A small binder for dihydroneopterin aldolase

The binder covers a surface of dihydroneopterin aldolase, from Streptococcus pyogenes serotype M3, where strands are flanked by helices and loops. Tyrosines and aliphatic side chains lie there alongside charged residues, and one long loop carries a pair of prolines.

The target sequence is: MDKIVLEGCRFYGYHGAFKEEQTLGQIFLVDLELSVDLQAASLSDQLTDTVHYGIVFDSVRQLVEGGKFILIERLAGAICEQLFNEFPPIEAIKVAIKKENPPIAGHYKAVGIELERQR

The starting design is a minibinder of 74 residues, with two helices joined by a long loop: QSLREAIENLYETIEKLRNVIEELREAIERGESYGGGYAYRREGETLEEVLARLEEQLRIAREALREKEERARQ

Here is the predicted structure of the unmutated complex.
């Protein structure tokens, strides 16, 4: 299945189970793979034959910047729900969400989750 | 107004960070020991390490605020 890719999206948000996360916030990294049949767009050169990834980016931004979820799993689910509702041609979504510096003991670059959803 | 809320949240975050950073700088200047009760100190951090980490977070929050304010002008 063809895919639209948004990689390395960065948003400042307040998601998390720890008080520090909810009060001070942090950067959340979001990667998306959207399964969309791109054949028509690849032949027509018409914007109406694809899913506009700039609009997708703004939709995700609203959830990540405006929401306050305890679990990034829930945030990822909400992103999938919103994208499926807003963009009918999307057949499947793979989403990864990472926190760069959560208040968890240890040394790591980031921690996060990756989930997949079918329409 | 989702953008306005994001801007307001960042202003609040920045003010919180500025206040804690000032308290930490004063504590370090007084030579206070490692084992403080600072709200955002993580296990094993010295006061200098907390300060450096929060100063970086302040920089990141200010950058995010600047980006949001530019969007609001569009």
């Amino acid at each position: 299945m063809d895919k639209i890719v948004l990689e390395g999206c960065r948003f400042y948000g307040y998601h998390g189970a720890f008080k520090e996360e909810q009060t001070l916030g942090q950067i959340f990294l979001v990667d998306l793979e959207l399964s969309v049949d791109l054949q028509a767009a690849s032949l027509s050169d018409q914007l109406t034959d694809t899913v506009h990834y700039g609009i997708v980016f703004d939709s995700v931004r609203q959830l990540v910047e405006g929401g306050k979820f305890i679990l990034i799993e829930r945030l990822a689910g909400a992103i999938c729900e919103q994208l499926f509702n807003e963009f009918p041609p999307i057949e499947a979504i793979k989403v990864a969400i990472k926190k760069e510096n959560p208040p968890i003991a240890g040394h790591y670059k980031a921690v996060g989750i990756e989930l997949e959803r079918q329409r | 107004q989702s953008l306005r809320e994001a801007i307001e949240n960042l202003y609040e975050t920045i003010e919180k960070l500025r206040n804690v950073i000032e308290e930490l700088r004063e504590a370090i200047e007084r030579g206070e020991s490692y084992g403080g009760g600072y709200a955002y100190r993580r296990e094993g951090e010295t006061l200098e390490e907390v300060l450096a980490r929060l100063e970086e977070q302040l920089r990141i929050a200010r950058e995010a605020l600047r980006e949001k304010e530019e969007r609001a002008r569009q």

All structures and binding effects here are model predictions, and experiments might show something different.

At the start, the binder's first helix lies against target Tyr12, Tyr14 and Leu24, and its loop reaches Glu20, Asn101 and Pro103. Its second helix crosses target Tyr12 and Ile27 and runs on to Arg61 and Glu65. Each step makes replacements in the binder, starting from the best design so far, and is judged against that design.

The first step changes Ala64 to Val in the second helix, where the alanine rests against target Tyr12. The design comes out slightly ahead in the prediction, and Val64 is kept. The valine meets the same ring, while binder Ile60 loses touch with it and binder Arg71 moves away from target Arg61. A larger nonpolar group may cover the tyrosine better, though separating the positive charges could also help.

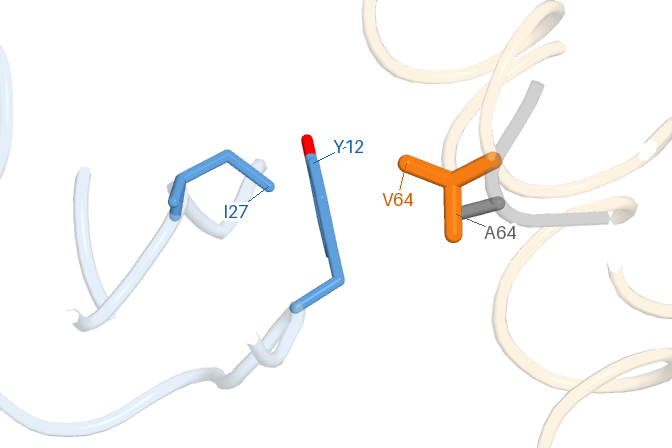
Ala64 to Val beside target Tyr12 and Ile27, with the old side chain gray, the new one orange and target residues blue. Each close-up shows one of several predicted models, with close polar atoms joined by dashes; only those that persist from model to model count as bonds in the text.

Next, Tyr40 to Gln and Arg42 to Ser are tried in the loop. Tyr40 lies against target Glu20 and Leu24 and hydrogen bonds to Thr23. Arg42 forms a salt bridge with target Glu20, bonds to the Pro102 backbone and touches Pro103. The pair is predicted to be harmful and is dropped. Gln40 now meets target Phe18 and bonds through its backbone to Glu20, while Ser42 sits at target Ile104 and Ala105. Binder Arg53 also loses its salt bridge to Glu20, and binder Asn9 leaves target Tyr14. The new contacts probably fail to repay the lost aromatic packing and charge pairing.

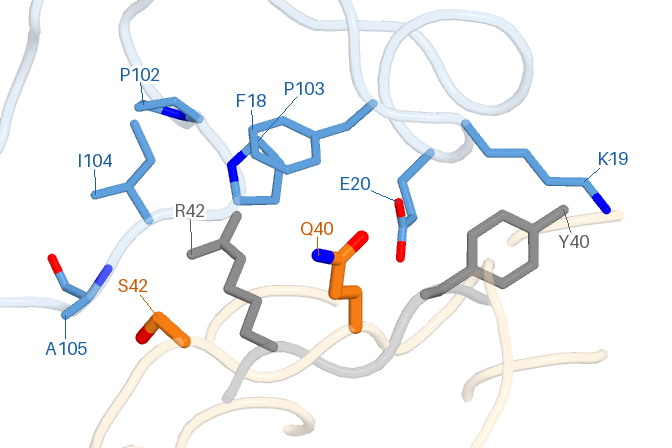
Arg42 to Ser and Tyr40 to Gln, with target Phe18, Glu20, Pro103, Ile104 and Ala105 among the residues shown.

Arg41 to His alters the loop residue between those two, which has no lasting contact with the target. The prediction is about level, so arginine stays. Histidine makes no steady contact either, which likely explains why little changes despite small adjustments around target Thr23 and Leu24.

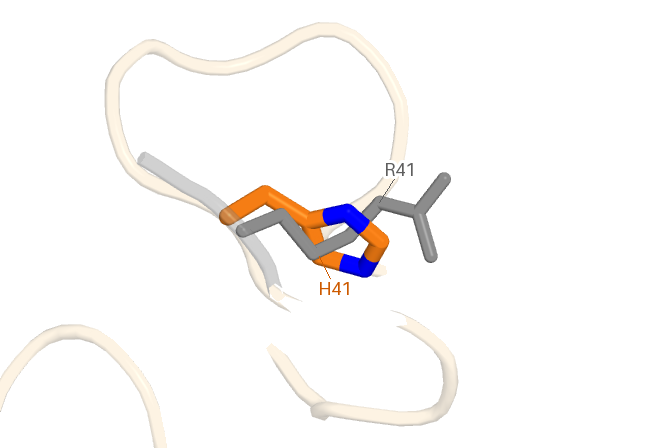
Arg41 to His, with no target residue near enough to show.

The following step combines Asn9 to Ala, Thr13 to Ser, Leu54 to Phe and Ile60 to Phe. In the first helix, Asn9 and Thr13 hydrogen bond to target Tyr14, and Thr13 also touches Tyr12 and Leu24. In the second, Leu54 grazes target Glu20 and Leu24, and Ile60 rests on Ile27. The combination comes out slightly ahead in the prediction, and all four are carried forward.

Phe60 spreads across target Arg10, Phe11, Tyr12 and Ile27, while Phe54 stays at the margin. Ala9 keeps the bond to Tyr14, which needs only the binder's backbone, and Ser13 keeps its own while adding one to the target's Leu24 backbone. The binder also shifts: its Arg42 gives up target Glu20, and its Ala39 pairs backbone to backbone with target Ile104 and Ala105. The broad reach of Phe60 is an attractive explanation, but its share cannot be separated from the rest.

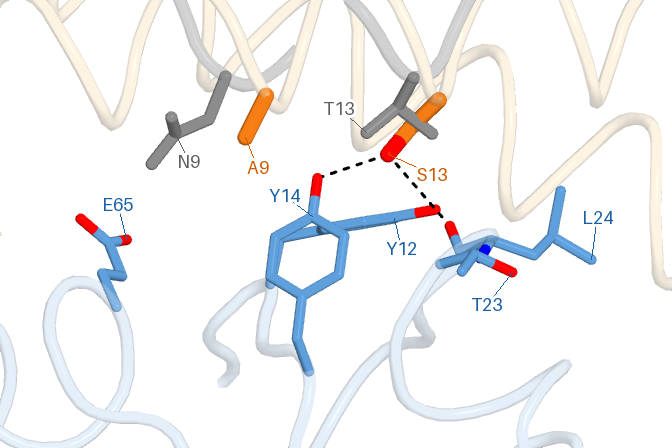
Thr13 to Ser and Asn9 to Ala, with target Tyr12, Tyr14, Thr23, Leu24 and Glu65.

Arg41 to His is then tried in this shifted arrangement, where the arginine brushes target Ala105 and Gly106. It is predicted to be harmless but no improvement, and is not kept. Histidine brushes the same residues, probably too lightly to matter.

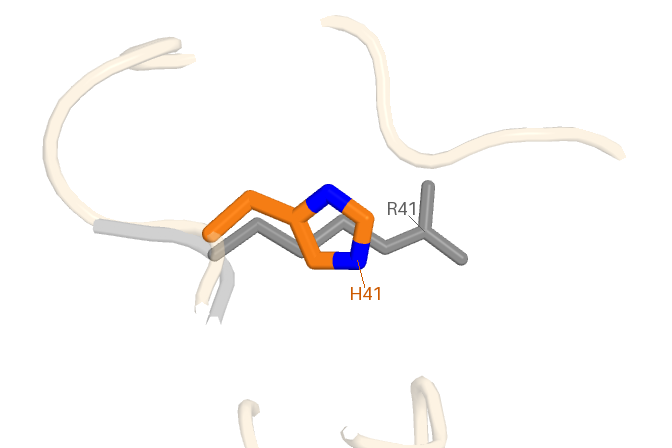
Arg41 to His, with the target too distant to be drawn.

Gln1 to Met comes together with Lys16 to Leu. Gln1, at the binder's tip, touches target Gly66, and Lys16 in the first helix only just reaches target Thr23 and Leu24. The pair is predicted to be slightly helpful, and both stay. Met1 adds a hydrogen bond between its backbone and that of Gly66, and Leu16 settles against Thr23 and Leu24. Leucine plausibly suits that largely nonpolar patch better than a charged lysine, although either replacement could supply the gain.

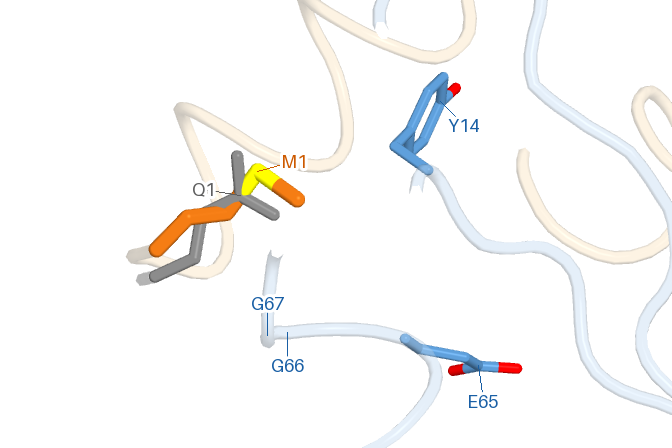
Gln1 to Met near target Tyr14, Glu65, Gly66 and Gly67.

The next step makes Leu10 to Met and Arg41 to Phe. Leu10, in the first helix, sits against target Tyr12, and Arg41 skims target Ile104, Ala105 and Gly106. This design comes out slightly behind in the prediction and is set aside. Met10 still meets Tyr12, while Phe41 lies on target Asn101, Pro102 and Pro103 and pairs with the Ala105 backbone. However, binder Ala39 loses its hold on Pro103 and Ile104, and binder Ser13 no longer touches Tyr12. The loop seems to trade old contacts for new ones, and the more flexible methionine may carry a cost too.

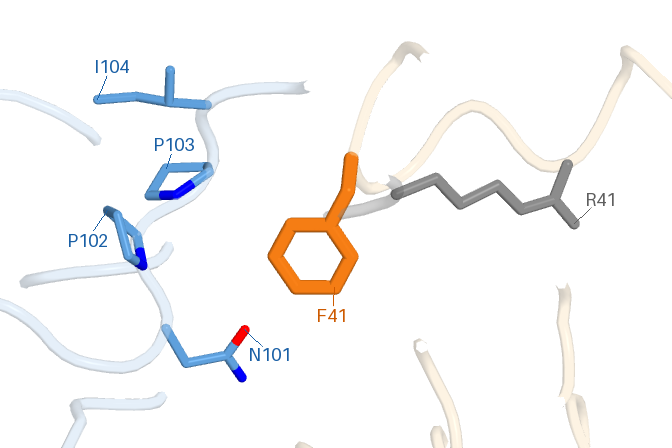
Arg41 to Phe with target Asn101, Pro102, Pro103 and Ile104.

Another step brings Met1 to Lys, Ala39 to Asp, Arg41 to Asn and Gln57 to Trp. Met1 rests on target Gly66, Ala39 holds target Pro103 through Ala105, and Arg41 only skirts that loop. Gln57, in the second helix, touches target Gln26 and hydrogen bonds to Tyr12, Asn101 and the Gly25 backbone. The set is predicted to be harmful and is discarded.

Trp57 reaches target Leu24 and keeps a bond to Tyr12, but loses those to Asn101 and Gly25. Asp39 loses the backbone bond to Ala105, Lys1 retains only its backbone bond to Gly66, and Asn41 stays marginal. Added bulk probably cannot make up for the lost hydrogen bonds, though no single replacement can be blamed.

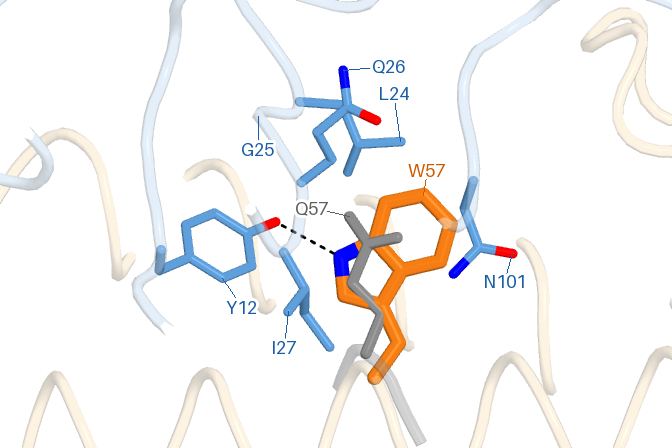
Gln57 to Trp among target Tyr12, Leu24, Gly25, Gln26, Ile27 and Asn101.

Then come Glu15 to Pro, Val20 to Ile, Arg41 to His and Glu43 to Leu. Glu15 and Val20 sit in the first helix without steady target contacts, and Arg41 is at the fringe. Glu43, in the loop, bonds through its backbone to target Gly106 and His107 and leans on the histidine. The design comes out far behind in the prediction and is dropped. It cannot be placed reliably on the target, so there are no new contacts to interpret. Proline is the natural suspect, since it lacks the amide hydrogen needed in the middle of a helix, but it is not tested alone.

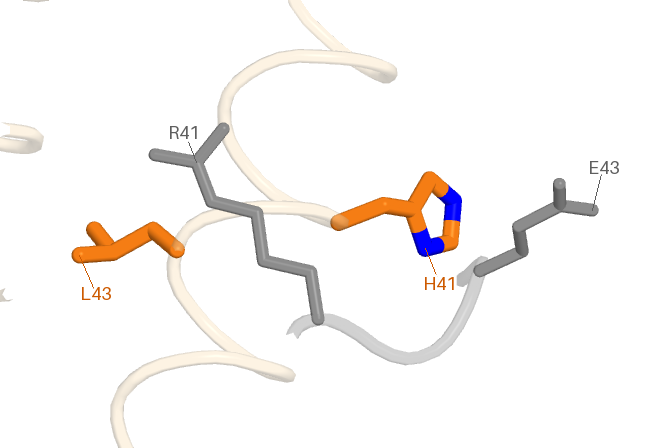
Glu43 to Leu and Arg41 to His, with the old binder laid onto the new pose and no target residue close enough to show.

Ala6 to Gln and Glu70 to Ala follow, one in each helix, at positions with no regular target contact. The design comes out clearly ahead in the prediction and becomes the best design so far. Gln6 now reaches target Gly66, while Ala70 remains off the interface. The longer glutamine may fill a gap at the edge, and alanine may favor the second helix, but this step cannot tell the two effects apart.

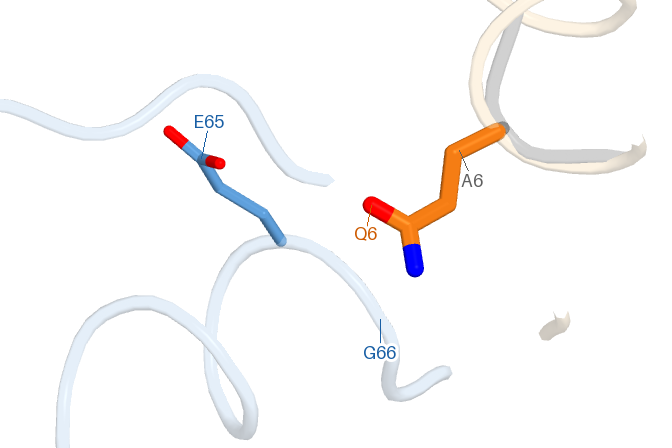
Ala6 to Gln beside target Glu65 and Gly66.

Arg41 to His is now paired with Ala72 to Leu. The arginine grazes target Ala105 and Gly106, and Ala72, near the end of the second helix, has no steady partner on the target. The prediction hardly moves, and neither is kept. His41 makes the same glancing contacts and Leu72 finds none, so the interface seems indifferent to both.

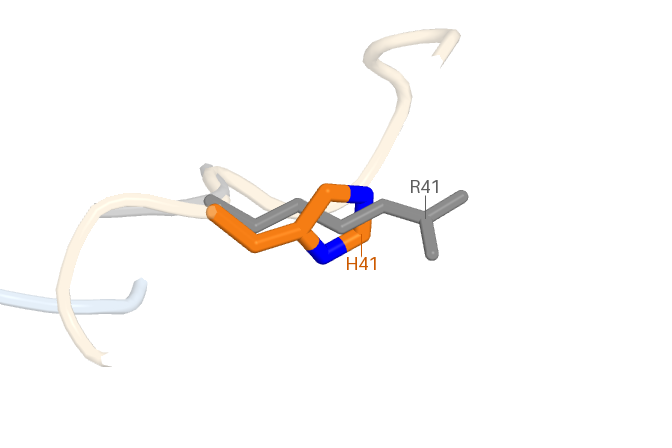
Arg41 to His, without any target residue close enough to draw.

The next pair is Gly37 to Asn and Glu56 to Asp. Gly37 is a loop residue off the interface, and Glu56, in the second helix, forms a salt bridge with target Arg10. Together they come out about even in the prediction and are not adopted. Asn37 stays clear of the target, while Asp56 keeps the salt bridge but lies near the negative target Glu100. Binder Arg59 moves away from Arg10, so one repulsion may be replacing another.

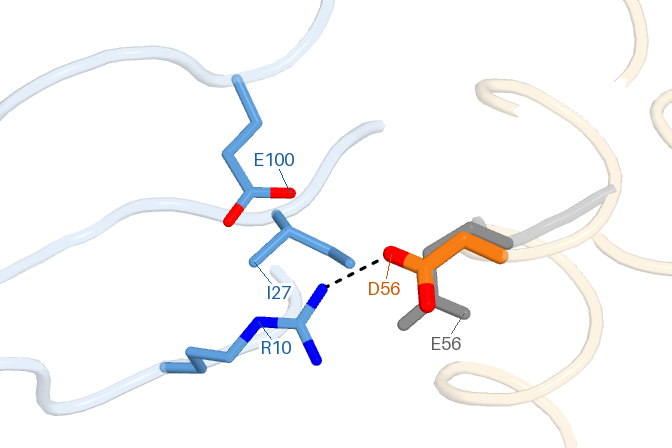
Glu56 to Asp with target Arg10, Ile27 and Glu100.

Gly37 to Asn is also tried alone, again replacing a glycine with no steady target contact. It is predicted to be harmless, with no gain, and glycine stays. The asparagine finds no partner on the target, which suggests that the loop simply tolerates it.

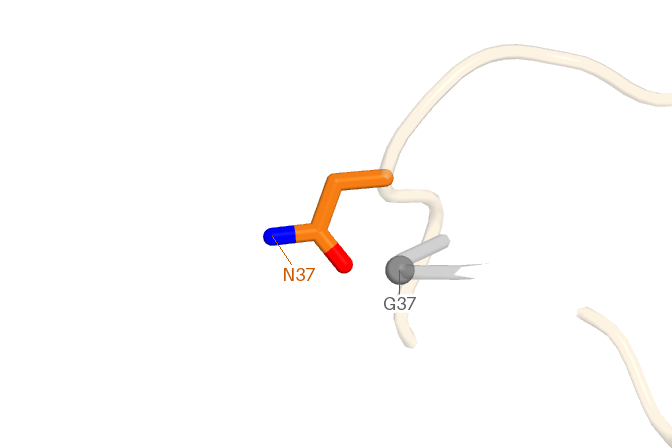
Gly37 to Asn, with no target residue near enough to appear.

Glu56 to Asp, taken alone, shortens the side chain paired with target Arg10. The predicted result is essentially unchanged, and glutamate is retained. The salt bridge survives, Asp56 again lies near target Glu100, and binder Arg59 again leaves Arg10. Either acid appears to serve here.

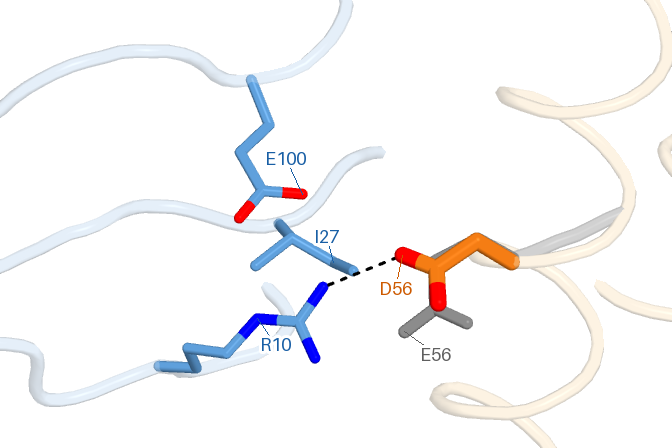
Glu56 to Asp beside target Arg10, Ile27 and Glu100.

The best design overall carries Gln1 to Met, Ala6 to Gln, Asn9 to Ala, Thr13 to Ser, Lys16 to Leu, Leu54 to Phe, Ile60 to Phe, Ala64 to Val and Glu70 to Ala. It comes out far ahead of the start in the prediction, and its interface is modelled with confidence.

Its sequence is: MSLREQIEALYESIELLRNVIEELREAIERGESYGGGYAYRREGETLEEVLARFEEQLRFAREVLREKEARARQ

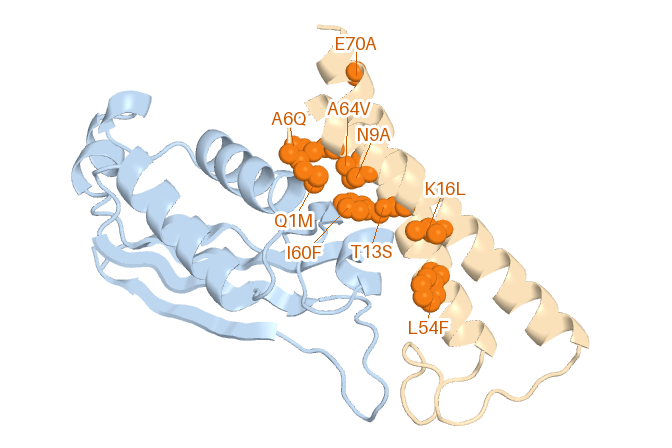
The whole final complex, with the target pale blue, the binder pale orange and side chains that differ from the start as orange spheres.

On this target, the predictions favor nonpolar cover around Tyr12, supplied by binder Leu10, Ala61 and an aromatic Phe60 that also reaches target Ile27. They favor leucines at binder positions 16 and 17 against target Leu24, a small hydroxyl side chain at 13 for target Tyr14, and a glutamine at 57 that bonds to target Tyr12, Gly25 and Asn101. Toward the edges, the preferred design reaches target Gly66 with Met1 and Gln6, offers an acid at 56 to target Arg10, and sets Lys68 against target Glu65. Its Ala39 and Glu43 pair through their backbones with the target loop from Ile104 to Gly106, with binder Tyr40 and Arg42 alongside.

The warnings all come from combined replacements, so each is tentative. The predictions disfavor proline within the first helix, shrinking Tyr40 and Arg42 together, and bulky side chains that gain contact at the expense of existing hydrogen bonds.